A nanobody against a Blastopirellula sensor histidine kinase/response regulator

The starting design was a nanobody of 116 residues, modelled against a sensor histidine kinase/response regulator from Blastopirellula, possibly a single domain of that protein. All structures and binding effects described here were computed, and only experiments could confirm them. Residues are numbered sequentially along each chain, not by an antibody scheme.

Target sequence: MDRRVLLIEDNPLDQLLAATILRKNGYVVKIVDDGRDALERVAGGEVFDIILVDYELPTLNGIEVTYELRLLGFRRSIVAVSAGSEAELISDWRDAGCCDFLAKPYLPRQLRELVNQTLIRRSARRPMALAWQLTDLRT

Starting nanobody: EVQLVESGGGLVQAGGSLRLFCAASGFTIIDDWIAWLRQAPGKRREWVALIDDDGFTNYADSVKDRFTISRDNAKNTVSLQMNSLKPEDTAIYFCARIDPNGNTLWGQGTQVTVSS

Structure prediction before any mutation:
Amino acid sequence: MDRRVLLIEDNPLDQLLAATILRKNGYVVKIVDDGRDALERVAGGEVFDIILVDYELPTLNGIEVTYELRLLGFRRSIVAVSAGSEAELISDWRDAGCCDFLAKPYLPRQLRELVNQTLIRRSARRPMALAWQLTDLRT
Amino acid sequence: EVQLVESGGGLVQAGGSLRLFCAASGFTIIDDWIAWLRQAPGKRREWVALIDDDGFTNYADSVKDRFTISRDNAKNTVSLQMNSLKPEDTAIYFCARIDPNGNTLWGQGTQVTVSS
Repeated sequence: MDRRVLLIEDNPLDQLLAATILRKNGYVVKIVDDGRDALERVAGGEVFDIILVDYELPTLNGIEVTYELRLLGFRRSIVAVSAGSEAELISDWRDAGCCDFLAKPYLPRQLRELVNQTLIRRSARRPMALAWQLTDLRT
Repeated sequence: EVQLVESGGGLVQAGGSLRLFCAASGFTIIDDWIAWLRQAPGKRREWVALIDDDGFTNYADSVKDRFTISRDNAKNTVSLQMNSLKPEDTAIYFCARIDPNGNTLWGQGTQVTVSS
């Protein structure tokens, strides 16, 4: 079932906003406030359908966490939810393996729609093919 | 003047109960999300509970089944009923309003002290 979300966010109000939006819409949300905890959980075999990751984190920044998640073999969607979606950071996020971006501040509808659309595309017959096509174009 | 004022804090023995209130003035809360957060000595601020404009509630795992958030739009208040209090619940409790545009307004906080 495509309802398990890992939220990597250390700001308590940002945690609360995202978790409330997603839980109201039927998602099971696990919150970690450090990217190392996220890496340990994925390496330990916990399964997530989507990971939401902030840039500003205590030990590793969100781009570094994204890169390490991909090295661990996490193949599902990783979405950046962060302030400052400038072109240089967007390129770095994409190179690390991020699939999509949501700038802070965001409206509740924006987060809900992005997560729903991301998961609908992955459950359709073609969404993984689209992700592979975009990755191939980079190489 | 637009503000939030918390009240109802105090000293209580472990196992006891308190009810906190968050009163809004200068605006109405009907379309807003209201949250309670807390900060214990030497610790980072953490979220406790939220109630949205539709009455949907979200609780931190550490307070689930012990705390209840409620809104009274007619009185322009939100309350937090805290039961089965533990020493680790000792903190300054803040209410926050998040409006439909995402803007946040904070109260000044009220102290809750739970003695063993």

The nanobody lay along the target helix running from P12 to K24. Near the start of that helix, the binder's framework residues L37 and W47 met target P12, and W47 also covered L16 and hydrogen-bonded to Q15. From CDR3, I98 touched target L13 and L17, and T104 touched L13. W33 of CDR1 rested against target L17, T20, I21 and P108.

CDR2 covered the far end. Its L50 lay on target L16 and T20, F56 lay on T20 and K24, and N58 hydrogen-bonded to T20 and R23. Both D52 and D54 formed salt bridges with target K24.

The first variant combined D52→Y and F56→K in CDR2, and predicted binding was far weaker. No reliable pose emerged. The pair removed a carboxylate and an aromatic ring from around target K24 and brought in a like charge, a plausible source of repulsion, though the two effects could not be separated.

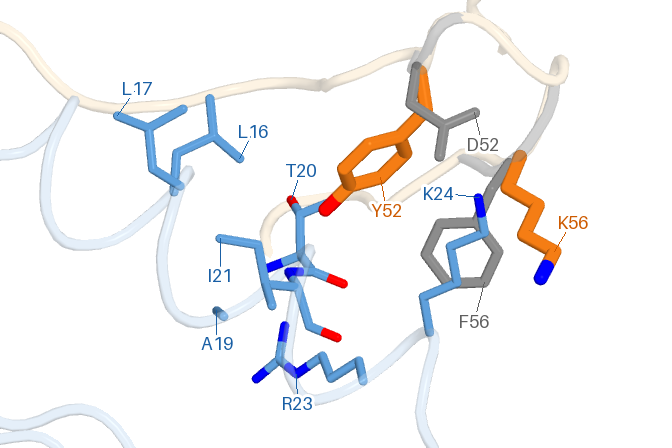
D52→Y and F56→K laid onto the earlier pose near target T20, R23 and K24, with old side chains gray, new ones orange and target residues blue. Here and below, any dashes link polar atoms that lie close in one sampled model; the description keeps to bonds found in a majority of the models.

With D54→L and N58→I, also in CDR2, the modelled interface deteriorated severely, and the binder could not be placed with confidence. Hydrocarbon side chains can replace neither the salt bridge from D54 to target K24 nor the hydrogen bonds from N58 to T20 and R23. Either loss could have been responsible.

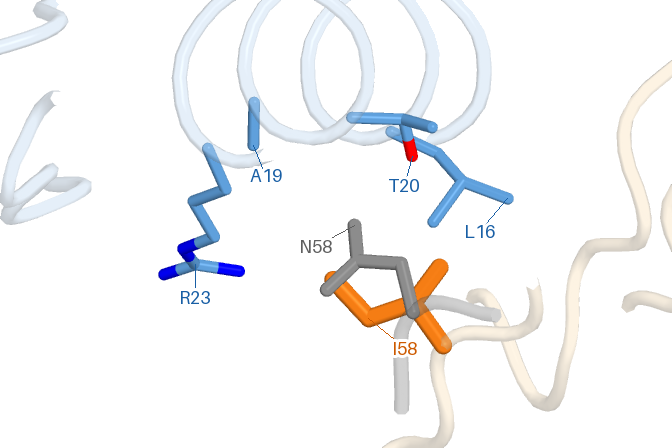
N58→I beside target L16, A19, T20 and R23.

N58→T alone made predicted binding much weaker and left the pose uncertain. Threonine is polar, but it is shorter than asparagine and branches near the backbone. Bonding to both target T20 and R23 probably depended on the reach and geometry of the amide.

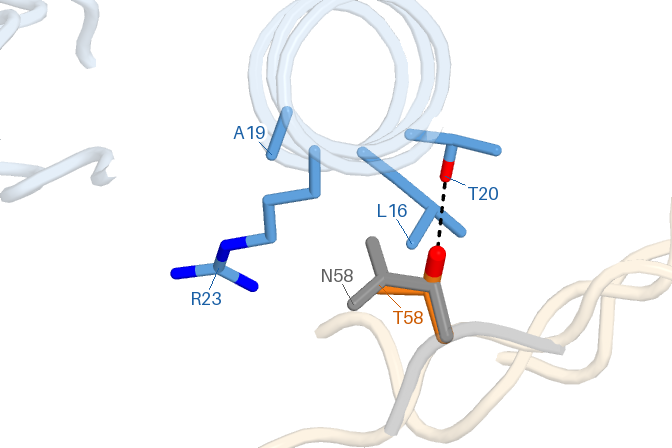
N58→T near target T20 and R23.

Pairing D54→E in CDR2 with I98→V in CDR3 improved the modelled interface. E54 kept the salt bridge to target K24, and V98 still touched L13 and L17. A longer acid or a smaller hydrophobe may have fitted more comfortably, but the unchanged partners did not reveal which mattered. This variant became the current lead, with both substitutions carried forward.

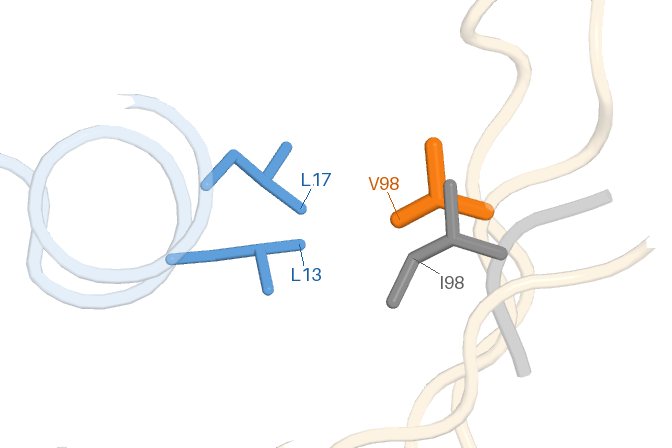
I98→V facing target L13 and L17.

Predicted binding was stronger with G102→W in CDR3. Glycine had only grazed target P105, whereas the indole spread across D14, L17, K104, P105 and Y106. Elsewhere, binder W33 lost touch with target T20, and V98 with L13. The added surface offered one possible explanation, and the loss of a flexible glycine another. W102 joined E54 and V98 in the current lead.

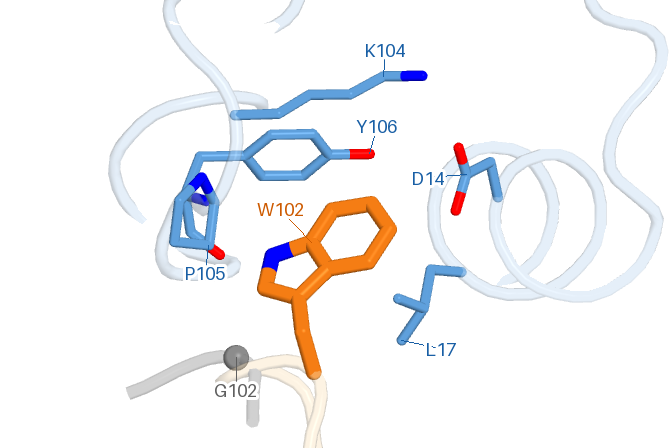
G102→W among target D14, L17, K104, P105 and Y106.

The CDR3 pair P100→S and T104→I left predicted binding essentially unchanged. Proline had rested on target P108, while serine only brushed L107, and isoleucine took over the contact with L13. Binder W33 gained target T20 and N58 gained L16, but W102 lost D14 and the framework's W106 lost L13. These shifts may have offset one another, and the current lead stayed.

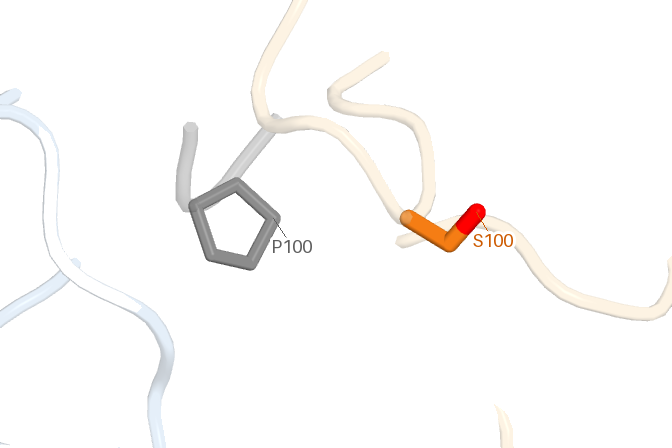
P100→S, with the old binder laid onto the new pose and no target residue near enough to draw.

When T104→S was made alone, the modelled interface deteriorated. Serine scarcely reached target L13, and binder W33 traded its contact with P108 for one with T20. Threonine's methyl group had probably supplied useful nonpolar contact with the leucine.

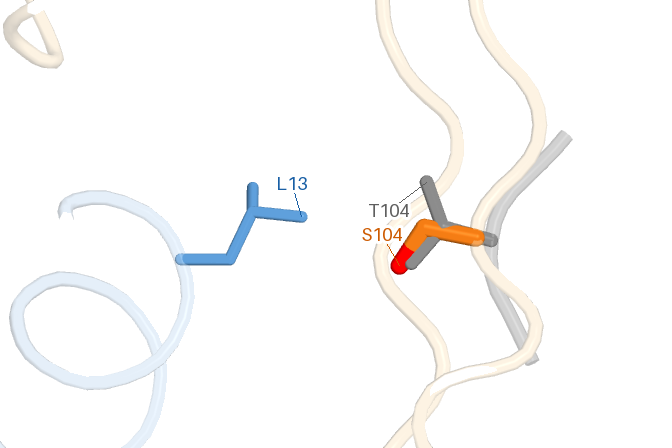
T104→S next to target L13.

W102→A made no appreciable difference to predicted binding. Alanine had no consistent target contact, although binder W33 regained T20. The tryptophan's broad footprint therefore seemed dispensable, and the contacts alone did not explain its earlier benefit. Perhaps replacing glycine had been enough to steady the loop. The current lead kept W102.

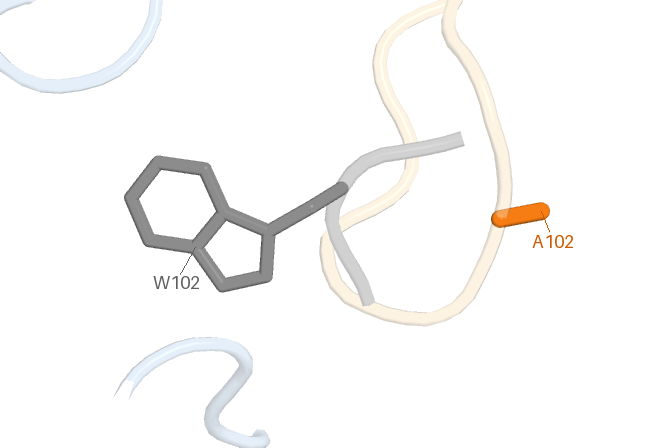
W102→A, with the old binder laid onto the new pose and no target residue within drawing range.

The modelled interface held steady with T104→I on its own. Isoleucine lay against target L13 as threonine had, while binder W33 picked up T20 and W102 let go of target D14 and K104. The threonine hydroxyl was apparently unnecessary, and extra hydrocarbon brought no net gain.

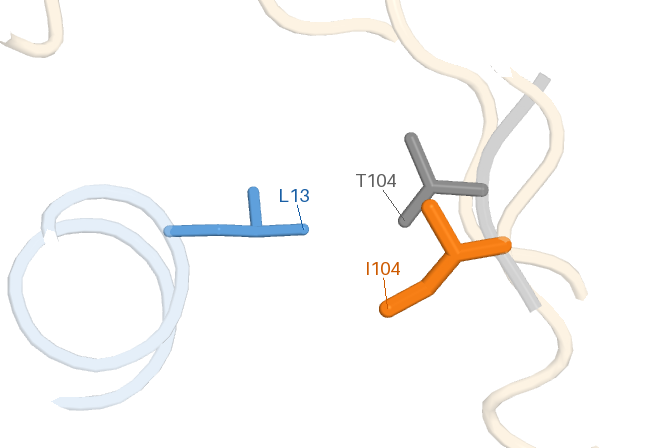
T104→I alongside target L13.

Substituting F56→D and N58→D together in CDR2 gave far weaker predicted binding, with no dependable pose. Acids might seem suited to target R23 and K24. However, the phenyl ring had covered both residues and T20, and aspartate lacks asparagine's hydrogen-bond donor. Crowding more negative charge beside binder D52 and E54 may also have been costly.

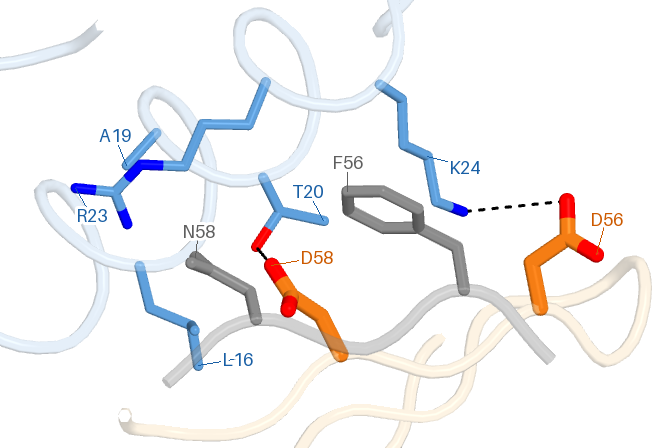
F56→D and N58→D near target T20, R23 and K24.

After W33→F in CDR1, predicted binding was weaker. The smaller ring retained target L17 and P108 but no longer reached I21. Binder V98 regained target L13, while L37 and W106 lost it. The full indole seemed necessary to span this hydrophobic patch.

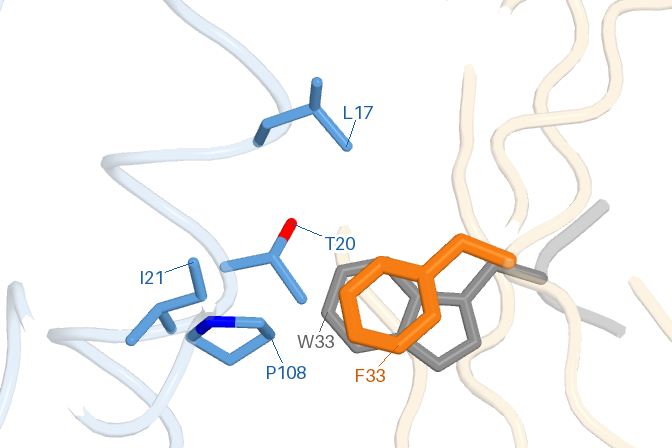
W33→F with target L17, T20, I21 and P108.

The modelled interface deteriorated sharply with L50→Y and E54→R in CDR2, and no convincing placement was found. Tyrosine may have been too bulky where leucine had fitted against target L16 and T20, while arginine replaced an acidic partner of K24 with a positive charge. Neither was tested alone.

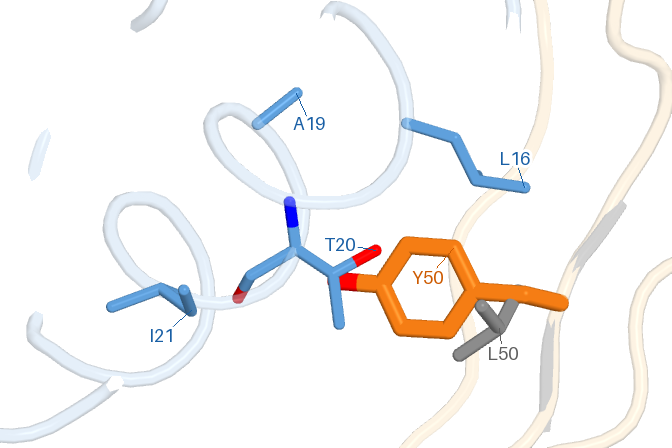
L50→Y laid onto the earlier pose near target L16, A19, T20 and I21.

P100→L in CDR3 left predicted binding about level. Leucine preserved the contact with target P108. Binder W33 regained T20, and the framework's R44 gained a hydrogen bond to the backbone of target D10, without overall benefit. Proline's rigid ring did not appear essential.

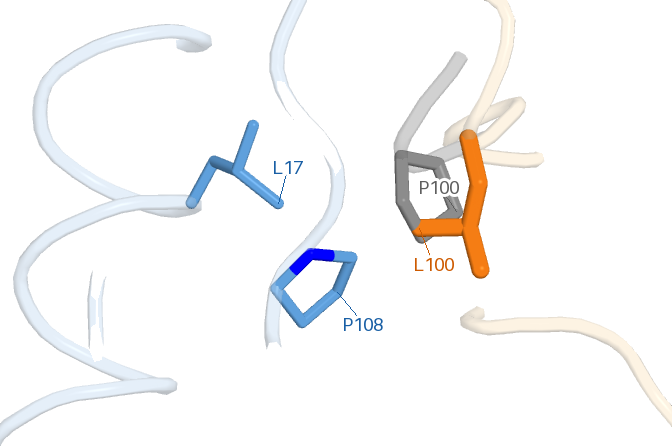
P100→L near target L17 and P108.

For T104→Q, the modelled interface neither improved nor deteriorated noticeably. Glutamine maintained the contact with target L13, presumably through its methylene groups, and binder V98 touched L13 again. Across the residues tried here, reaching that leucine seemed to matter more than polarity.

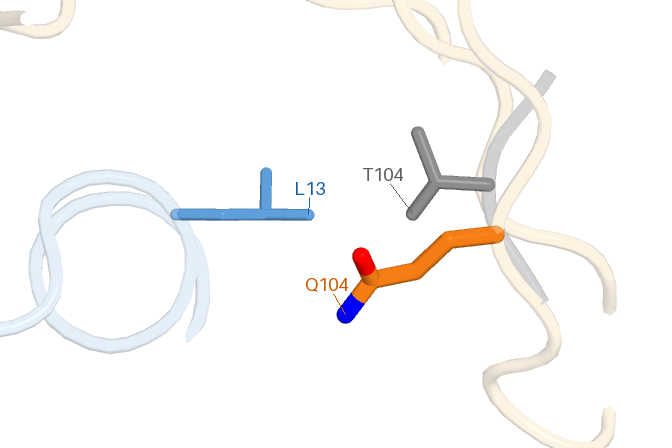
T104→Q beside target L13.

D52→E in CDR2 made predicted binding drastically weaker, and the pose became unreliable. The charge that had paired with target K24 was preserved, so the extra methylene was the likely problem, displacing the carboxylate or crowding the loop. The same lengthening had been accommodated at binder position 54.

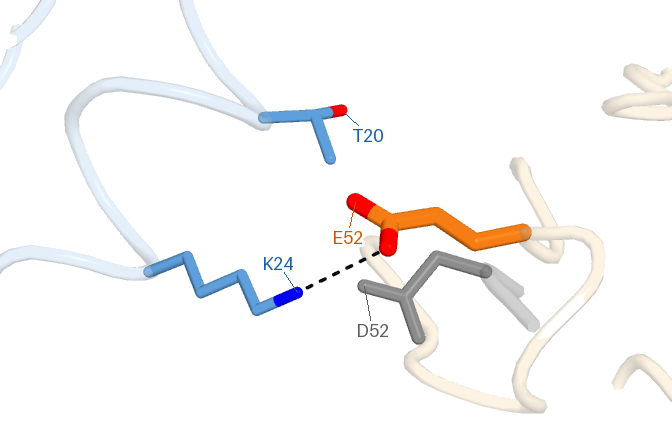
D52→E near target T20 and K24.

With F56→S, also in CDR2, the modelled interface deteriorated greatly and no trustworthy pose remained. Serine was too small to replace the ring lying across target T20, R23 and K24. Lysine and aspartate, each introduced in a pair, had fared similarly, consistent with a need for a broad nonpolar face here.

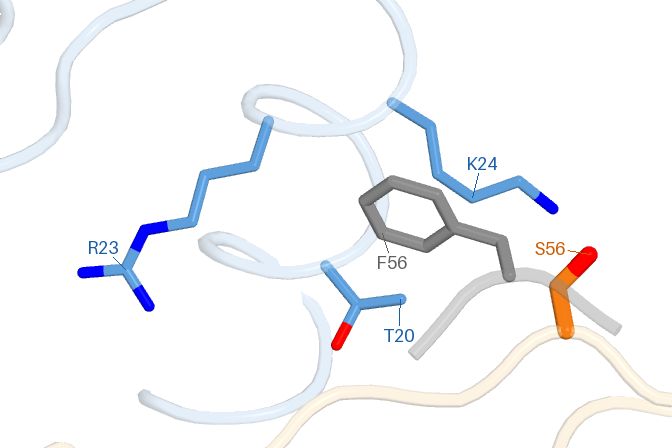
F56→S near target T20, R23 and K24.

The best design overall carried D54→E, I98→V and G102→W. Its predicted binding was far stronger than that of the start, although confidence in the modelled interface was only moderate. In this model, framework R44 also formed a salt bridge with target D10, and W47 extended to I31.

Final nanobody: EVQLVESGGGLVQAGGSLRLFCAASGFTIIDDWIAWLRQAPGKRREWVALIDDEGFTNYADSVKDRFTISRDNAKNTVSLQMNSLKPEDTAIYFCARVDPNWNTLWGQGTQVTVSS

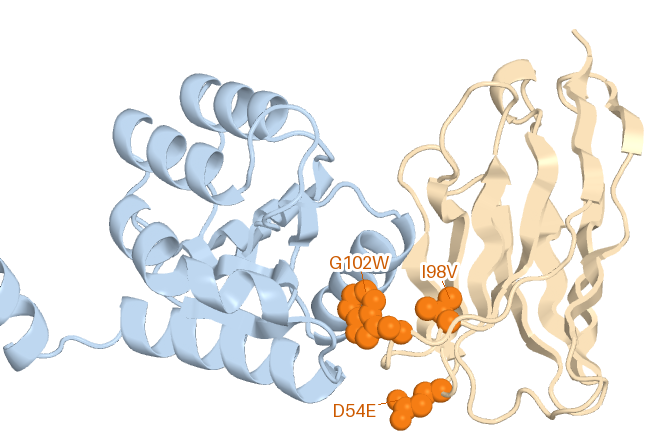
The whole final complex, with the target pale blue, the binder pale orange and the side chains that differ from the start as orange spheres.

For this target, the predictions favored a precisely fitted CDR2 over target T20, R23 and K24: a short acid at binder position 52, an acid at 54, an aromatic ring at 56 and asparagine at 58. Leucine at 50 is best retained, though it was changed only in a pair. Along the hydrophobic stretch, they favored tryptophan at 33 to reach target I21, a compact aliphatic residue at 98 against L17, and a side chain at 104 large enough to meet L13. Position 100 was permissive, and at 102 alanine served about as well as tryptophan. The framework contacts around target P12 to L16 went untested.

The models argued against shrinking binder residues 33, 56 or 104, lengthening D52, replacing N58 or returning to glycine at 102, and probably against positive charge facing target K24.